This target is a bacterial thioredoxin, a small enzyme that reduces disulfide bonds in other proteins using a pair of cysteines, and the binder is an antibody Fv, a heavy-chain and a light-chain variable domain.

Target sequence: MVQLTRENFDEEVTEAVGRVLVDFWGPGCGPCRVMESVLEAVAARHPEVKVAQLDVAEHPDIAWAFRIVSVPTLLLFRDGVPVGEIVGAVPASRVEKLLAAA

Starting design: VH: EVQLVESGGGLVQPGGSLRLSCAASGFTKHFLWAHWVRQAPGKGLEWVASINIHLGNTYYADSVKGRFTISADTSKNTAYLQMNSLRAEDTAVYYCARNTLKGLDYWGQGTLVTVSS VL: DIQMTQSPSSLSASVGDRVTITCRASQRDDLIDYLAWYQQKPGKAPKLLIYSGTNRNSGVPSRFSGSRSGTDFTLTISSLQPEDFATYYCQQLGDDLLTTFGQGTKVEIK

In silico complex, binder last:
């Protein structure tokens, strides 16, 4: 999974063509670890989707820009535009539904 | 050369309604949220409402919940604030703002709303 | 009840003085910790100076700096200039996605 920073966010997400699934996470977050495992499984089944992560403690400005106030939060981007959101840890089936709708 | 231009302010009686508009030009993909922030005469800044332009999620200050509605039309690059049941304490300059990854770095000029008998 | 305490509420200073403005949150969001500083001149919209506590926005003179110690955030103007006469606001992300502004600090030049 791609690790997002201030330096690469535009290249990896904003300017990317296609779907990018971004996991906003933070250290010391148990549900974030659950969601990471879910996303590893989803990424394996969907090699056409870029799966990326952003540490909100390291990049609070990016988290604020997307109004992320709790972790984990998933945002789905299509061609650089947010098209879907899931707040909290969810089963892979919910992530699959998000991908299918986009 | 991003510009935000507000319109729709004016004088209105208590209980009345106004609709504010904020048209954006020079817009980039980084503009994810539109915000309304107000400032009563001689007072500080007060956040009013926000909308995620793309997903449609809306959030309101407690002081305006149930009375104000924020909306956006991405095809026109315009955000709106419908203000109903106006009160004297809603008298303020209303700014629209947009954020990039840095914060609220784009602001309109403000439009004055006066609620008075 | 989340509140931002900004101090002082006003100050008078001479050109060349070092000016310090403090913003303290009544609660700390250890997970997401965002604070910005804005400058507002009379009759004008606010202008973003500092984002994410310490980062200077493009075009902001180097005499402006932001710092943090715990829940205390500080804006410093190292050598006050005549154009720095303005009101300064801090902003922090509040609970439930509410944005919270400090009450403002008016800087007057003697």
């Amino acid at each position: 999974m791609v690790q997002l920073t201030r330096e690469n966010f535009d290249e990896e997400v904003t300017e990317a063509v296609g779907r990018v699934l971004v996991d906003f996470w933070g250290p010391g977050c148990g549900p974030c670890r659950v969601m990471e495992s879910v996303l590893e499984a989803v990424a394996a089944r969907h090699p056409e989707v870029k799966v990326a992560q952003l540490d909100v403690a390291e990049h609070p400005d990016i988290a604020w820009a997307f109004r992320i106030v709790s972790v984990p939060t998933l945002l789905l981007f299509r061609d650089g535009v947010p098209v879907g959101e899931i707040v909290g840890a969810v089963p892979a089936s919910r992530v699959e539904k998000l991908l299918a709708a986009a | 050369e991003v510009q935000l231009v507000e319109s729709g302010g004016g004088l209105v009686q208590p209980g009345g309604s106004l609709r504010l508009s904020c048209a954006a030009s020079g817009f980039t993909k980084h503009f994810l949220w539109a915000h309304w922030v107000r400032q009563a005469p001689g007072k500080g800044l007060e956040w009013v409402a926000s909308i995620n332009i793309h997903l449609g999620n809306t959030y309101y200050a407690d002081s305006v919940k149930g009375r104000f509605t924020i909306s956006a039309d991405t095809s026109k690059n315009t955000a709106y604030l419908q203000m109903n049941s106006l009160r004297a304490e809603d008298t303020a300059v209303y700014y629209c703002a947009r954020n990039t990854l840095k914060g609220l770095d784009y602001w309109g000029q403000g439009t004055l709303v006066t609620v008075s008998s | 009840d989340i509140q931002m305490t900004q101090s002082p509420s006003s100050l008078s200073a001479s050109v060349g003085d070092r000016v310090t403005i403090t913003c303290r949150a009544s609660q700390r969001d250890d997970l997401i910790d965002y604070l910005a500083w804005y400058q507002q001149k009379p009759g004008k919209a606010p202008k973003l100076l500092i984002y994410s506590g310490t980062n200077r926005n493009s075009g902001v003179p180097s005499r402006f700096s932001g710092s943090r110690s715990g829940t205390d955030f500080t804006l410093t103007i190292s050598s006050l200039q005549p154009e720095d006469f303005a009101t300064y606001y801090c902003q922090q992300l509040g609970d439930d996605l509410l944005t919270t502004f400090g009450q403002g600090t008016k800087v007057e030049i003697k």

Residues are numbered sequentially along each chain. The structures and the binding effects below are all computed estimates, which only experiments could confirm.

The site surrounds the active-site cysteine C29. It combines an oily surface (F9, W64, F66, V69, P82) with charged residues (D10, E15, D61, R67). In the starting design, the heavy chain covered F9, D10, T14, F66 and the strand from V81 to E85, while the light chain covered V56, D61, W64 and the loop from R67 to V71. Each design below changed the incumbent, the best design so far.

## Design 1: heavy-chain H54V and L101A, light-chain L97I

These three mutations together were predicted to be strongly deleterious, so the starting design remained the incumbent. Heavy-chain H54 (CDR-H2) had packed on the target's V81 and P82, L101 (CDR-H3) on F9 and F66, and light-chain L97 (CDR-L3) on R67 and V69. The new complex could not be placed reliably. Alanine's smaller side chain offers less oily surface at 101, a possible factor, but the three effects cannot be separated.

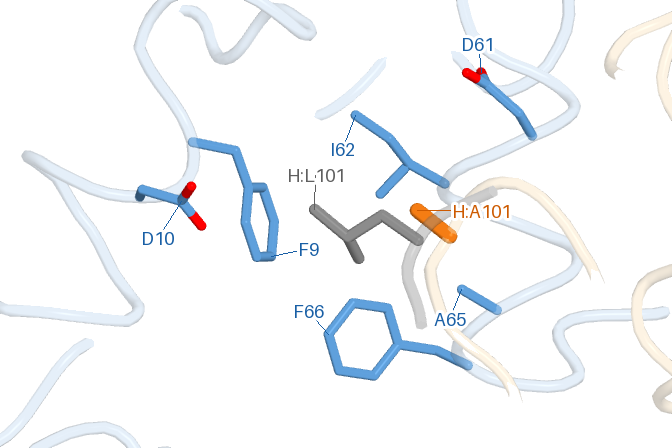
Heavy-chain L101A near the target's F9 and F66, with the old side chain in gray, the new one in orange and target residues in blue. These views use one predicted model apiece and draw its polar contacts as dashes; a bond that most other predictions lack is treated as absent in the text.

## Design 2: light-chain Y34N

This single mutation brought a large predicted loss, and the incumbent stood. Y34, in CDR-L1, had packed on the target's D61 and W64. Asparagine is smaller and has no aromatic ring to set against W64, which probably explains the loss, although the model gave no dependable contacts for it.

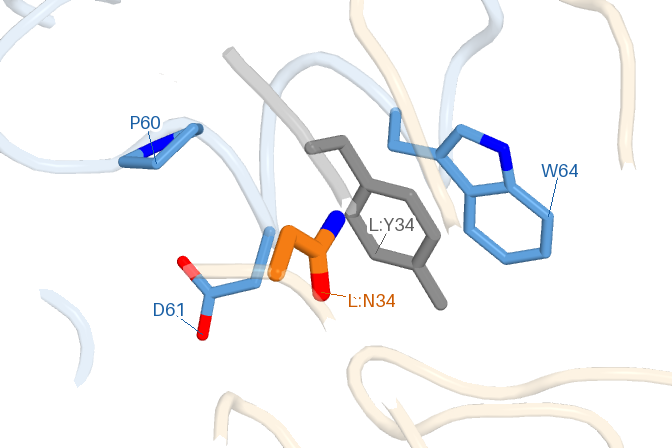
Light-chain Y34N beside the target's P60, D61 and W64.

## Design 3: light-chain Y34G

At the same position, glycine was also predicted to bind far more weakly, leaving the incumbent in place. Glycine has no side chain beyond a hydrogen, so the tyrosine's packing on D61 and W64 had nothing to replace it. That is the likely reason, though again the predicted placement was unreliable.

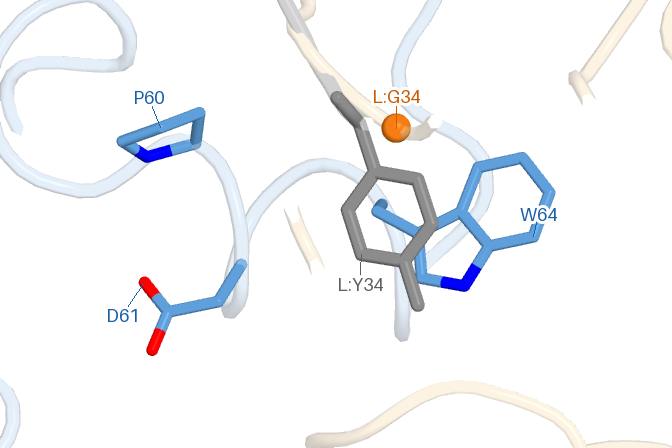
Light-chain Y34G beside the target's P60, D61 and W64.

## Design 4: heavy-chain N99W

The modelled interaction became far weaker with this mutation, which was not kept. In CDR-H3, N99 had packed on the target's W64 while its side chain hydrogen-bonded to the backbone of A65. Tryptophan is much bulkier and may not have fitted the space that asparagine filled. No trustworthy pose emerged to show where it went.

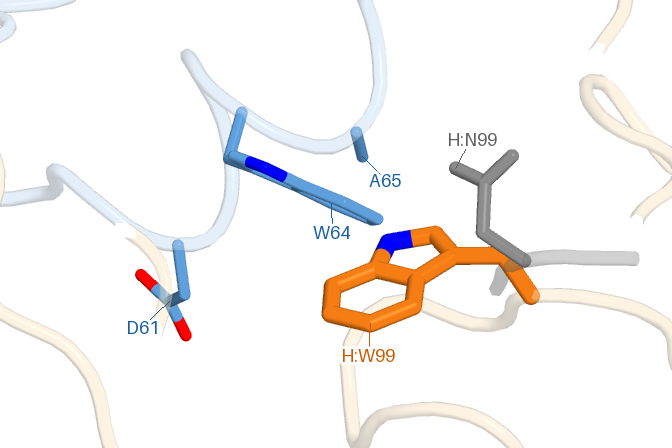
Heavy-chain N99W near the target's D61, W64 and A65.

## Design 5: heavy-chain L32E

This mutation was predicted to be neutral, and the incumbent was retained. L32, in CDR-H1, had packed on the target's F66. Glutamate kept that contact and added P82, which may be why the swap from oily to charged cost so little. Elsewhere, light-chain I32 gained P60 and A63 but lost V69.

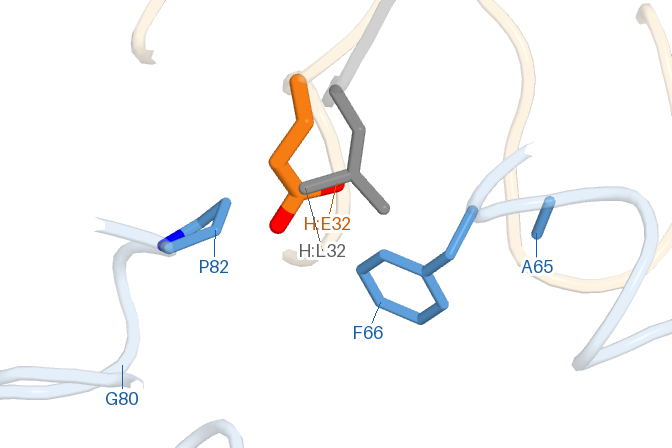
Heavy-chain L32E near the target's A65, F66, G80 and P82.

## Design 6: heavy-chain H30F, light-chain D33Y and S52D

Together these mutations were predicted to be severely deleterious, and none was carried forward. Heavy-chain H30 (CDR-H1) had hydrogen-bonded to the target's D10 and packed on T14. Light-chain D33 (CDR-L1) had only grazed P60, while S52 (CDR-L2) had packed on D61. Phenylalanine's side chain cannot hydrogen-bond to D10, a plausible part of the loss, but the shares are unknown and the new pose was uncertain.

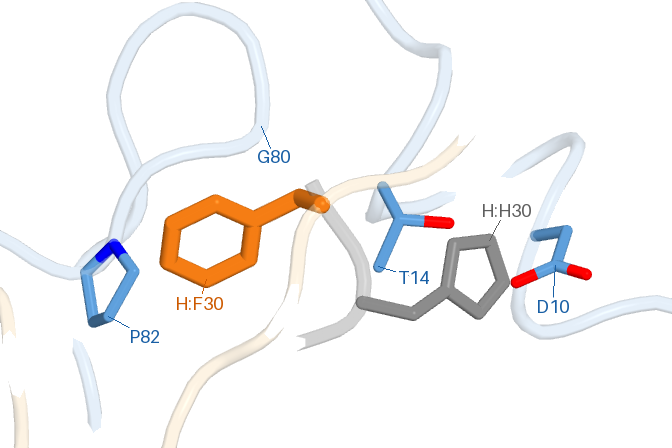
Heavy-chain H30F near the target's D10, T14, G80 and P82.

## Design 7: heavy-chain K29H and G103V, light-chain L31V and Y34N

This group was predicted to bind more weakly, so the incumbent was unchanged. Heavy-chain K29 (CDR-H1) had hydrogen-bonded through its side chain to the backbone of the target's D79, and G103 (CDR-H3) had lightly touched W64. Light-chain L31 (CDR-L1) had packed on V56 and V71. Y34N again removed the ring beside W64, which probably contributed, but the other changes cannot be cleared or blamed without a reliable pose.

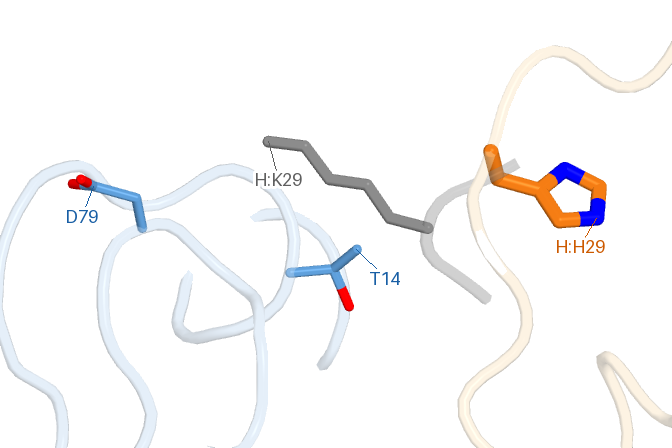
Heavy-chain K29H near the target's T14 and D79.

## Design 8: heavy-chain H30R

This lone mutation gave a predicted gain and became the new incumbent. In place of histidine's hydrogen bond to the target's D10, arginine formed salt bridges with D10 and E15 while still packing on T14. A positive charge facing two acids is the likely reason. K29 also gained a hydrogen bond to the backbone of T14, while light-chain I32 lost I68 and V69.

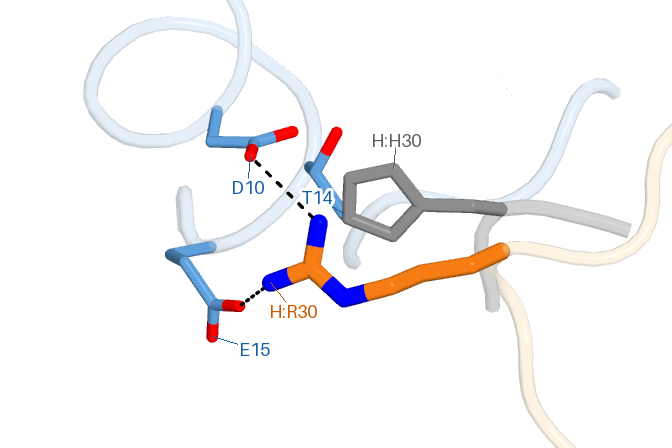
Heavy-chain H30R near the target's D10, T14 and E15.

## Design 9: heavy-chain R30N, T100I and K102R, light-chain L93Y

The four mutations were predicted to be heavily deleterious, and R30 stayed in the incumbent. Asparagine is uncharged, so it could not keep the salt bridges to the target's D10 and E15, one likely contributor. In CDR-H3, T100 had barely reached A65 and K102 had barely reached R6. Light-chain L93 (CDR-L3) had packed on W64. The uncertain pose leaves their shares open.

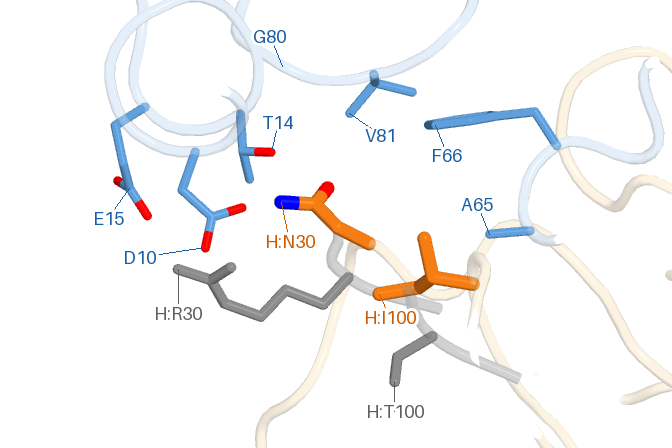
Heavy-chain R30N and T100I, with target residues including D10, E15, A65 and F66.

## Design 10: heavy-chain T100P

Alone, this CDR-H3 mutation was expected to cause a large loss, and it was rejected. T100 had made only slight contact with the target's A65, too little to account for the result. No reliable pose was found for the proline version, so the cause remains open.

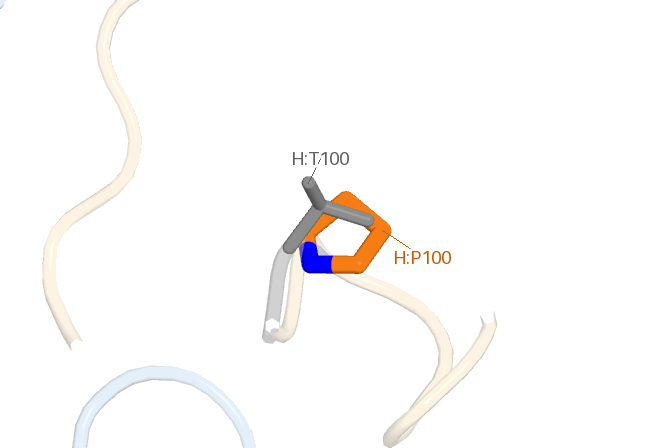
Heavy-chain T100P, with no target residue close enough to be drawn.

## Design 11: heavy-chain T100P and K102W, light-chain L31Y and T99D

This combination was predicted to be beneficial and became the incumbent. Heavy-chain P100 still only brushed the target's A65, but W102 packed on R6, F9, D10 and I62 and hydrogen-bonded to D10, where K102 had barely touched R6. In the light chain, Y31 (CDR-L1) now packed on G28, C29 and V71, and D99 (CDR-L3) formed a salt bridge with R67, which T99 had only grazed. The binder shifted on the target, and R30 and K29 lost their packing on T14. The new aromatic contacts may explain the gain, but no single mutation can claim it.

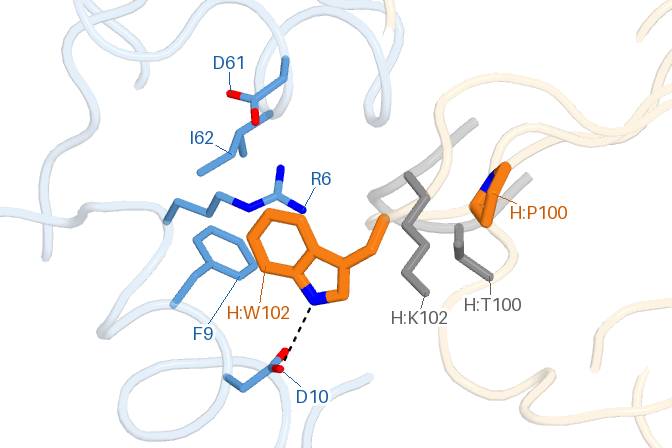
Heavy-chain K102W and T100P near the target's R6, F9, D10, D61 and I62.

## Design 12: light-chain Y51D

The modelled interaction weakened greatly with this mutation, so Y51 was kept. This framework residue had packed on the target's P60, D61 and W64, whereas aspartate only grazed W64. Losing the large aromatic ring is the probable cause. Farther away, heavy-chain R30 lost its salt bridge with D10, H35 its hydrogen bond to R67, and L55 its packing on P82.

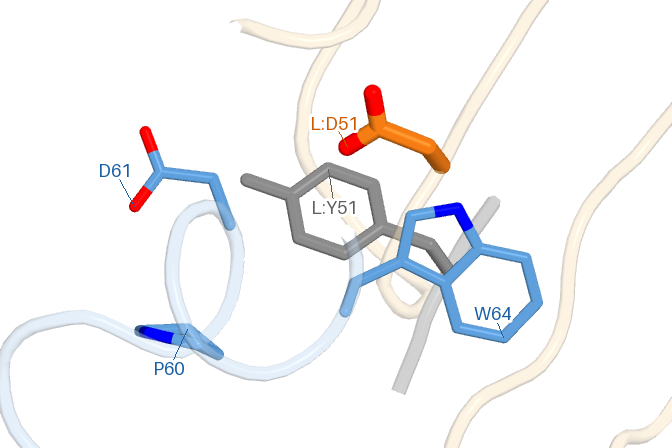
Light-chain Y51D beside the target's P60, D61 and W64.

## Design 13: heavy-chain L32E and L101F, light-chain R28H and D95F

The set was predicted to bind far more weakly, and the incumbent held. Heavy-chain E32 traded the target's A65 for P82 while keeping F66. F101 kept F9 and F66 and added T14. Light-chain position 28 (CDR-L1) touched nothing steadily before or after, and F95 (CDR-L3) packed on V69, which D95 had barely met. Y34's hydrogen bond to the backbone of W64 moved to that of I68, and Y51 lost W64. These mixed changes do not clearly explain so large a loss.

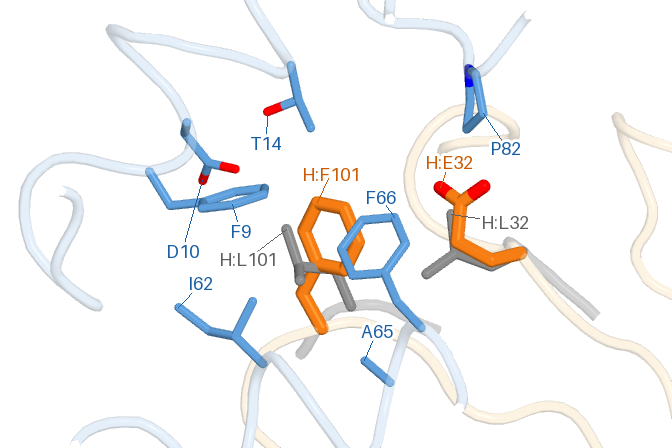
Heavy-chain L101F and L32E, with target residues including F9, T14, F66 and P82.

## Design 14: heavy-chain S50Q, light-chain Y34F and Y51V

These mutations were together predicted to be deleterious, and all were dropped. Heavy-chain position 50 (CDR-H2) only skimmed the target's R67 either way. Light-chain F34 still packed on W64, I68 and V69 but lost the hydrogen bond to the backbone of W64, while V51 kept D61 and W64 but not P60. Phenylalanine lacks tyrosine's hydroxyl, which may have mattered, though the mutations were not separated.

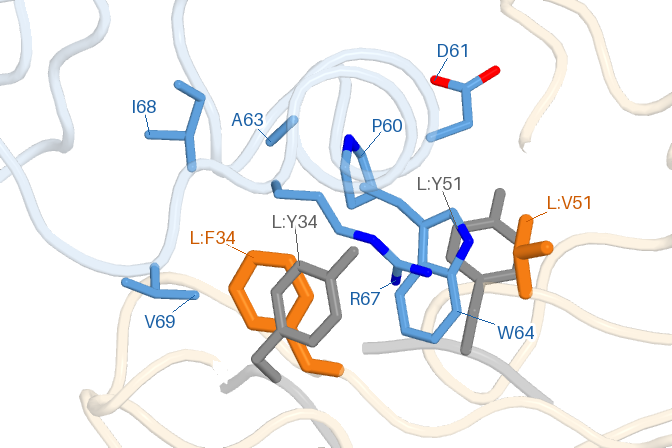
Light-chain Y34F and Y51V, with target residues including P60, D61, W64 and V69.

## Design 15: heavy-chain G103D, light-chain D29N and I32V

A predicted gain followed from this trio, which became the incumbent. Heavy-chain position 103 made no steady contact before or after. In CDR-L1, N29 just touched the target's V69, and V32 kept V69 and S70 but gave up V56 and I68. Heavy-chain L101 gained I62, while R30 lost its salt bridge with D10. The contacts do not clearly explain the improvement or show which mutation drove it.

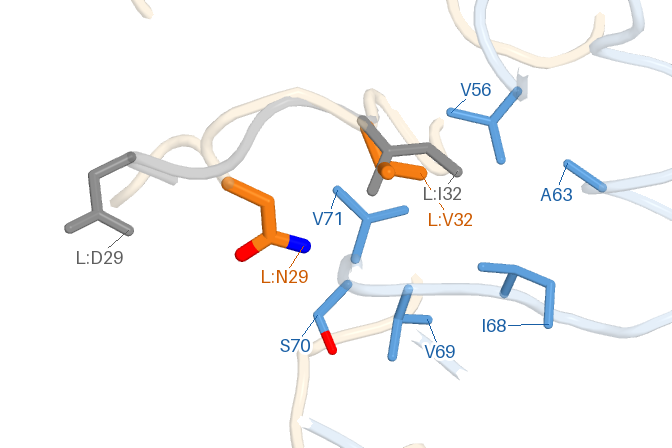
Light-chain I32V and D29N, with target residues including V56, I68, V69 and S70.

## Design 16: light-chain L98T

This mutation made no real difference to predicted binding, and the incumbent stayed. Position 98, in CDR-L3, had no steady contact with the target as leucine or as threonine, which fits the flat result.

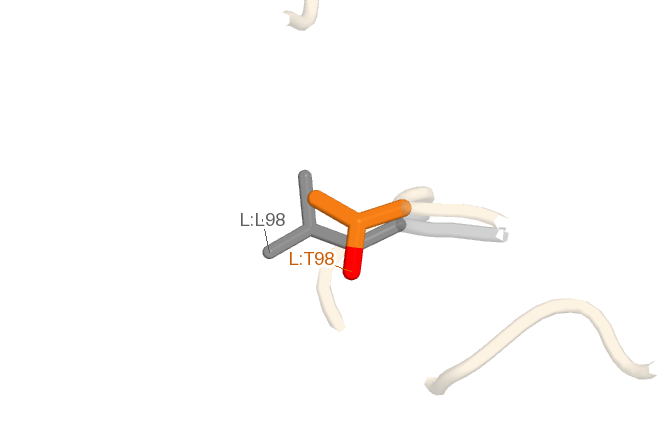
Light-chain L98T, with no target residue close enough to be drawn.

## Design 17: heavy-chain N99S and L104T, light-chain A36G and G94S

As a group these were predicted to be neutral, so the incumbent was not replaced. In CDR-H3, S99 lost light touches on the target's W64, A65 and R67, and T104 lost L104's packing on D61 and W64. Light-chain G36 (CDR-L1) only grazed W64, where A36 had packed, and position 94 (CDR-L3) still just reached V69. Why the lost contacts cost nothing overall is unclear.

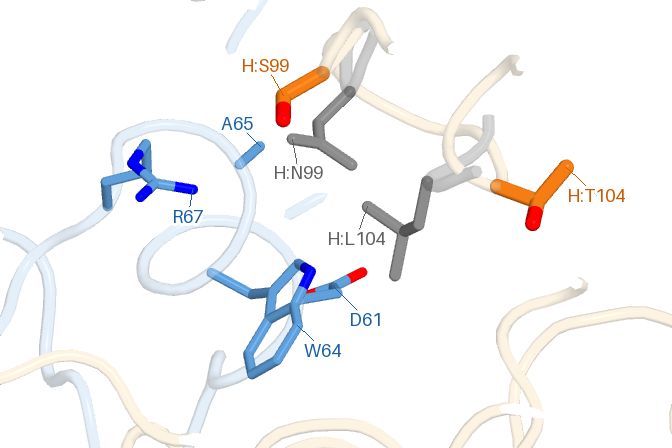
Heavy-chain N99S and L104T near the target's D61, W64, A65 and R67.

## The final design

The incumbent from Design 15 was the overall best, predicted to bind far more tightly than the starting design. It carries heavy-chain H30R, T100P, K102W and G103D, and light-chain D29N, L31Y, I32V and T99D.

Final design: VH: EVQLVESGGGLVQPGGSLRLSCAASGFTKRFLWAHWVRQAPGKGLEWVASINIHLGNTYYADSVKGRFTISADTSKNTAYLQMNSLRAEDTAVYYCARNPLWDLDYWGQGTLVTVSS VL: DIQMTQSPSSLSASVGDRVTITCRASQRNDYVDYLAWYQQKPGKAPKLLIYSGTNRNSGVPSRFSGSRSGTDFTLTISSLQPEDFATYYCQQLGDDLLDTFGQGTKVEIK

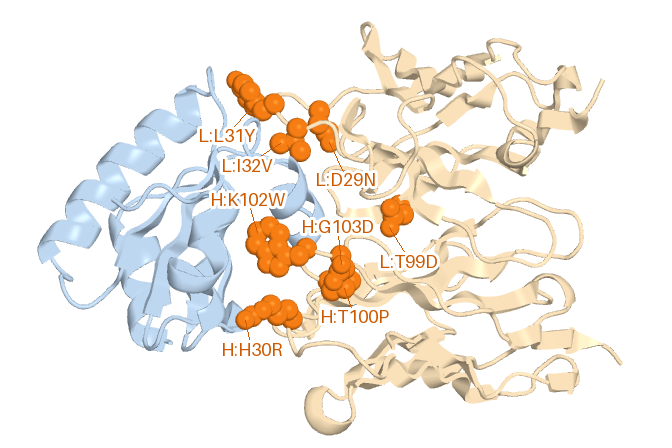
The whole final complex, with the target in pale blue, the binder in pale orange and the side chains that differ from the start as orange spheres.

## What this target wants from a binder

The clearest predicted demand is for tyrosine at light-chain positions 34 and 51, beside the target's D61 and W64. Asparagine or glycine at 34 and aspartate at 51 each failed alone, and the milder swaps Y34F and Y51V lost ground together.

Near the acids D10 and E15, the predictions favor arginine at heavy-chain position 30. It beat histidine on its own, although its salt bridges were no longer present in the final model. Tryptophan at heavy-chain 102, tyrosine at light-chain 31 and an acid at light-chain 99 facing R67 look promising, but they were tested only together.

Heavy-chain L101 is best left as leucine, since alanine and phenylalanine both appeared in losing groups. Position 99 appears to disfavor tryptophan, while serine was tolerated in a neutral group. L32E was neutral alone but part of a later loss, so leucine is the safer choice. T100P depends on its surroundings: it failed alone yet belonged to a winning set. Light-chain 98, away from the interface, seems free to vary.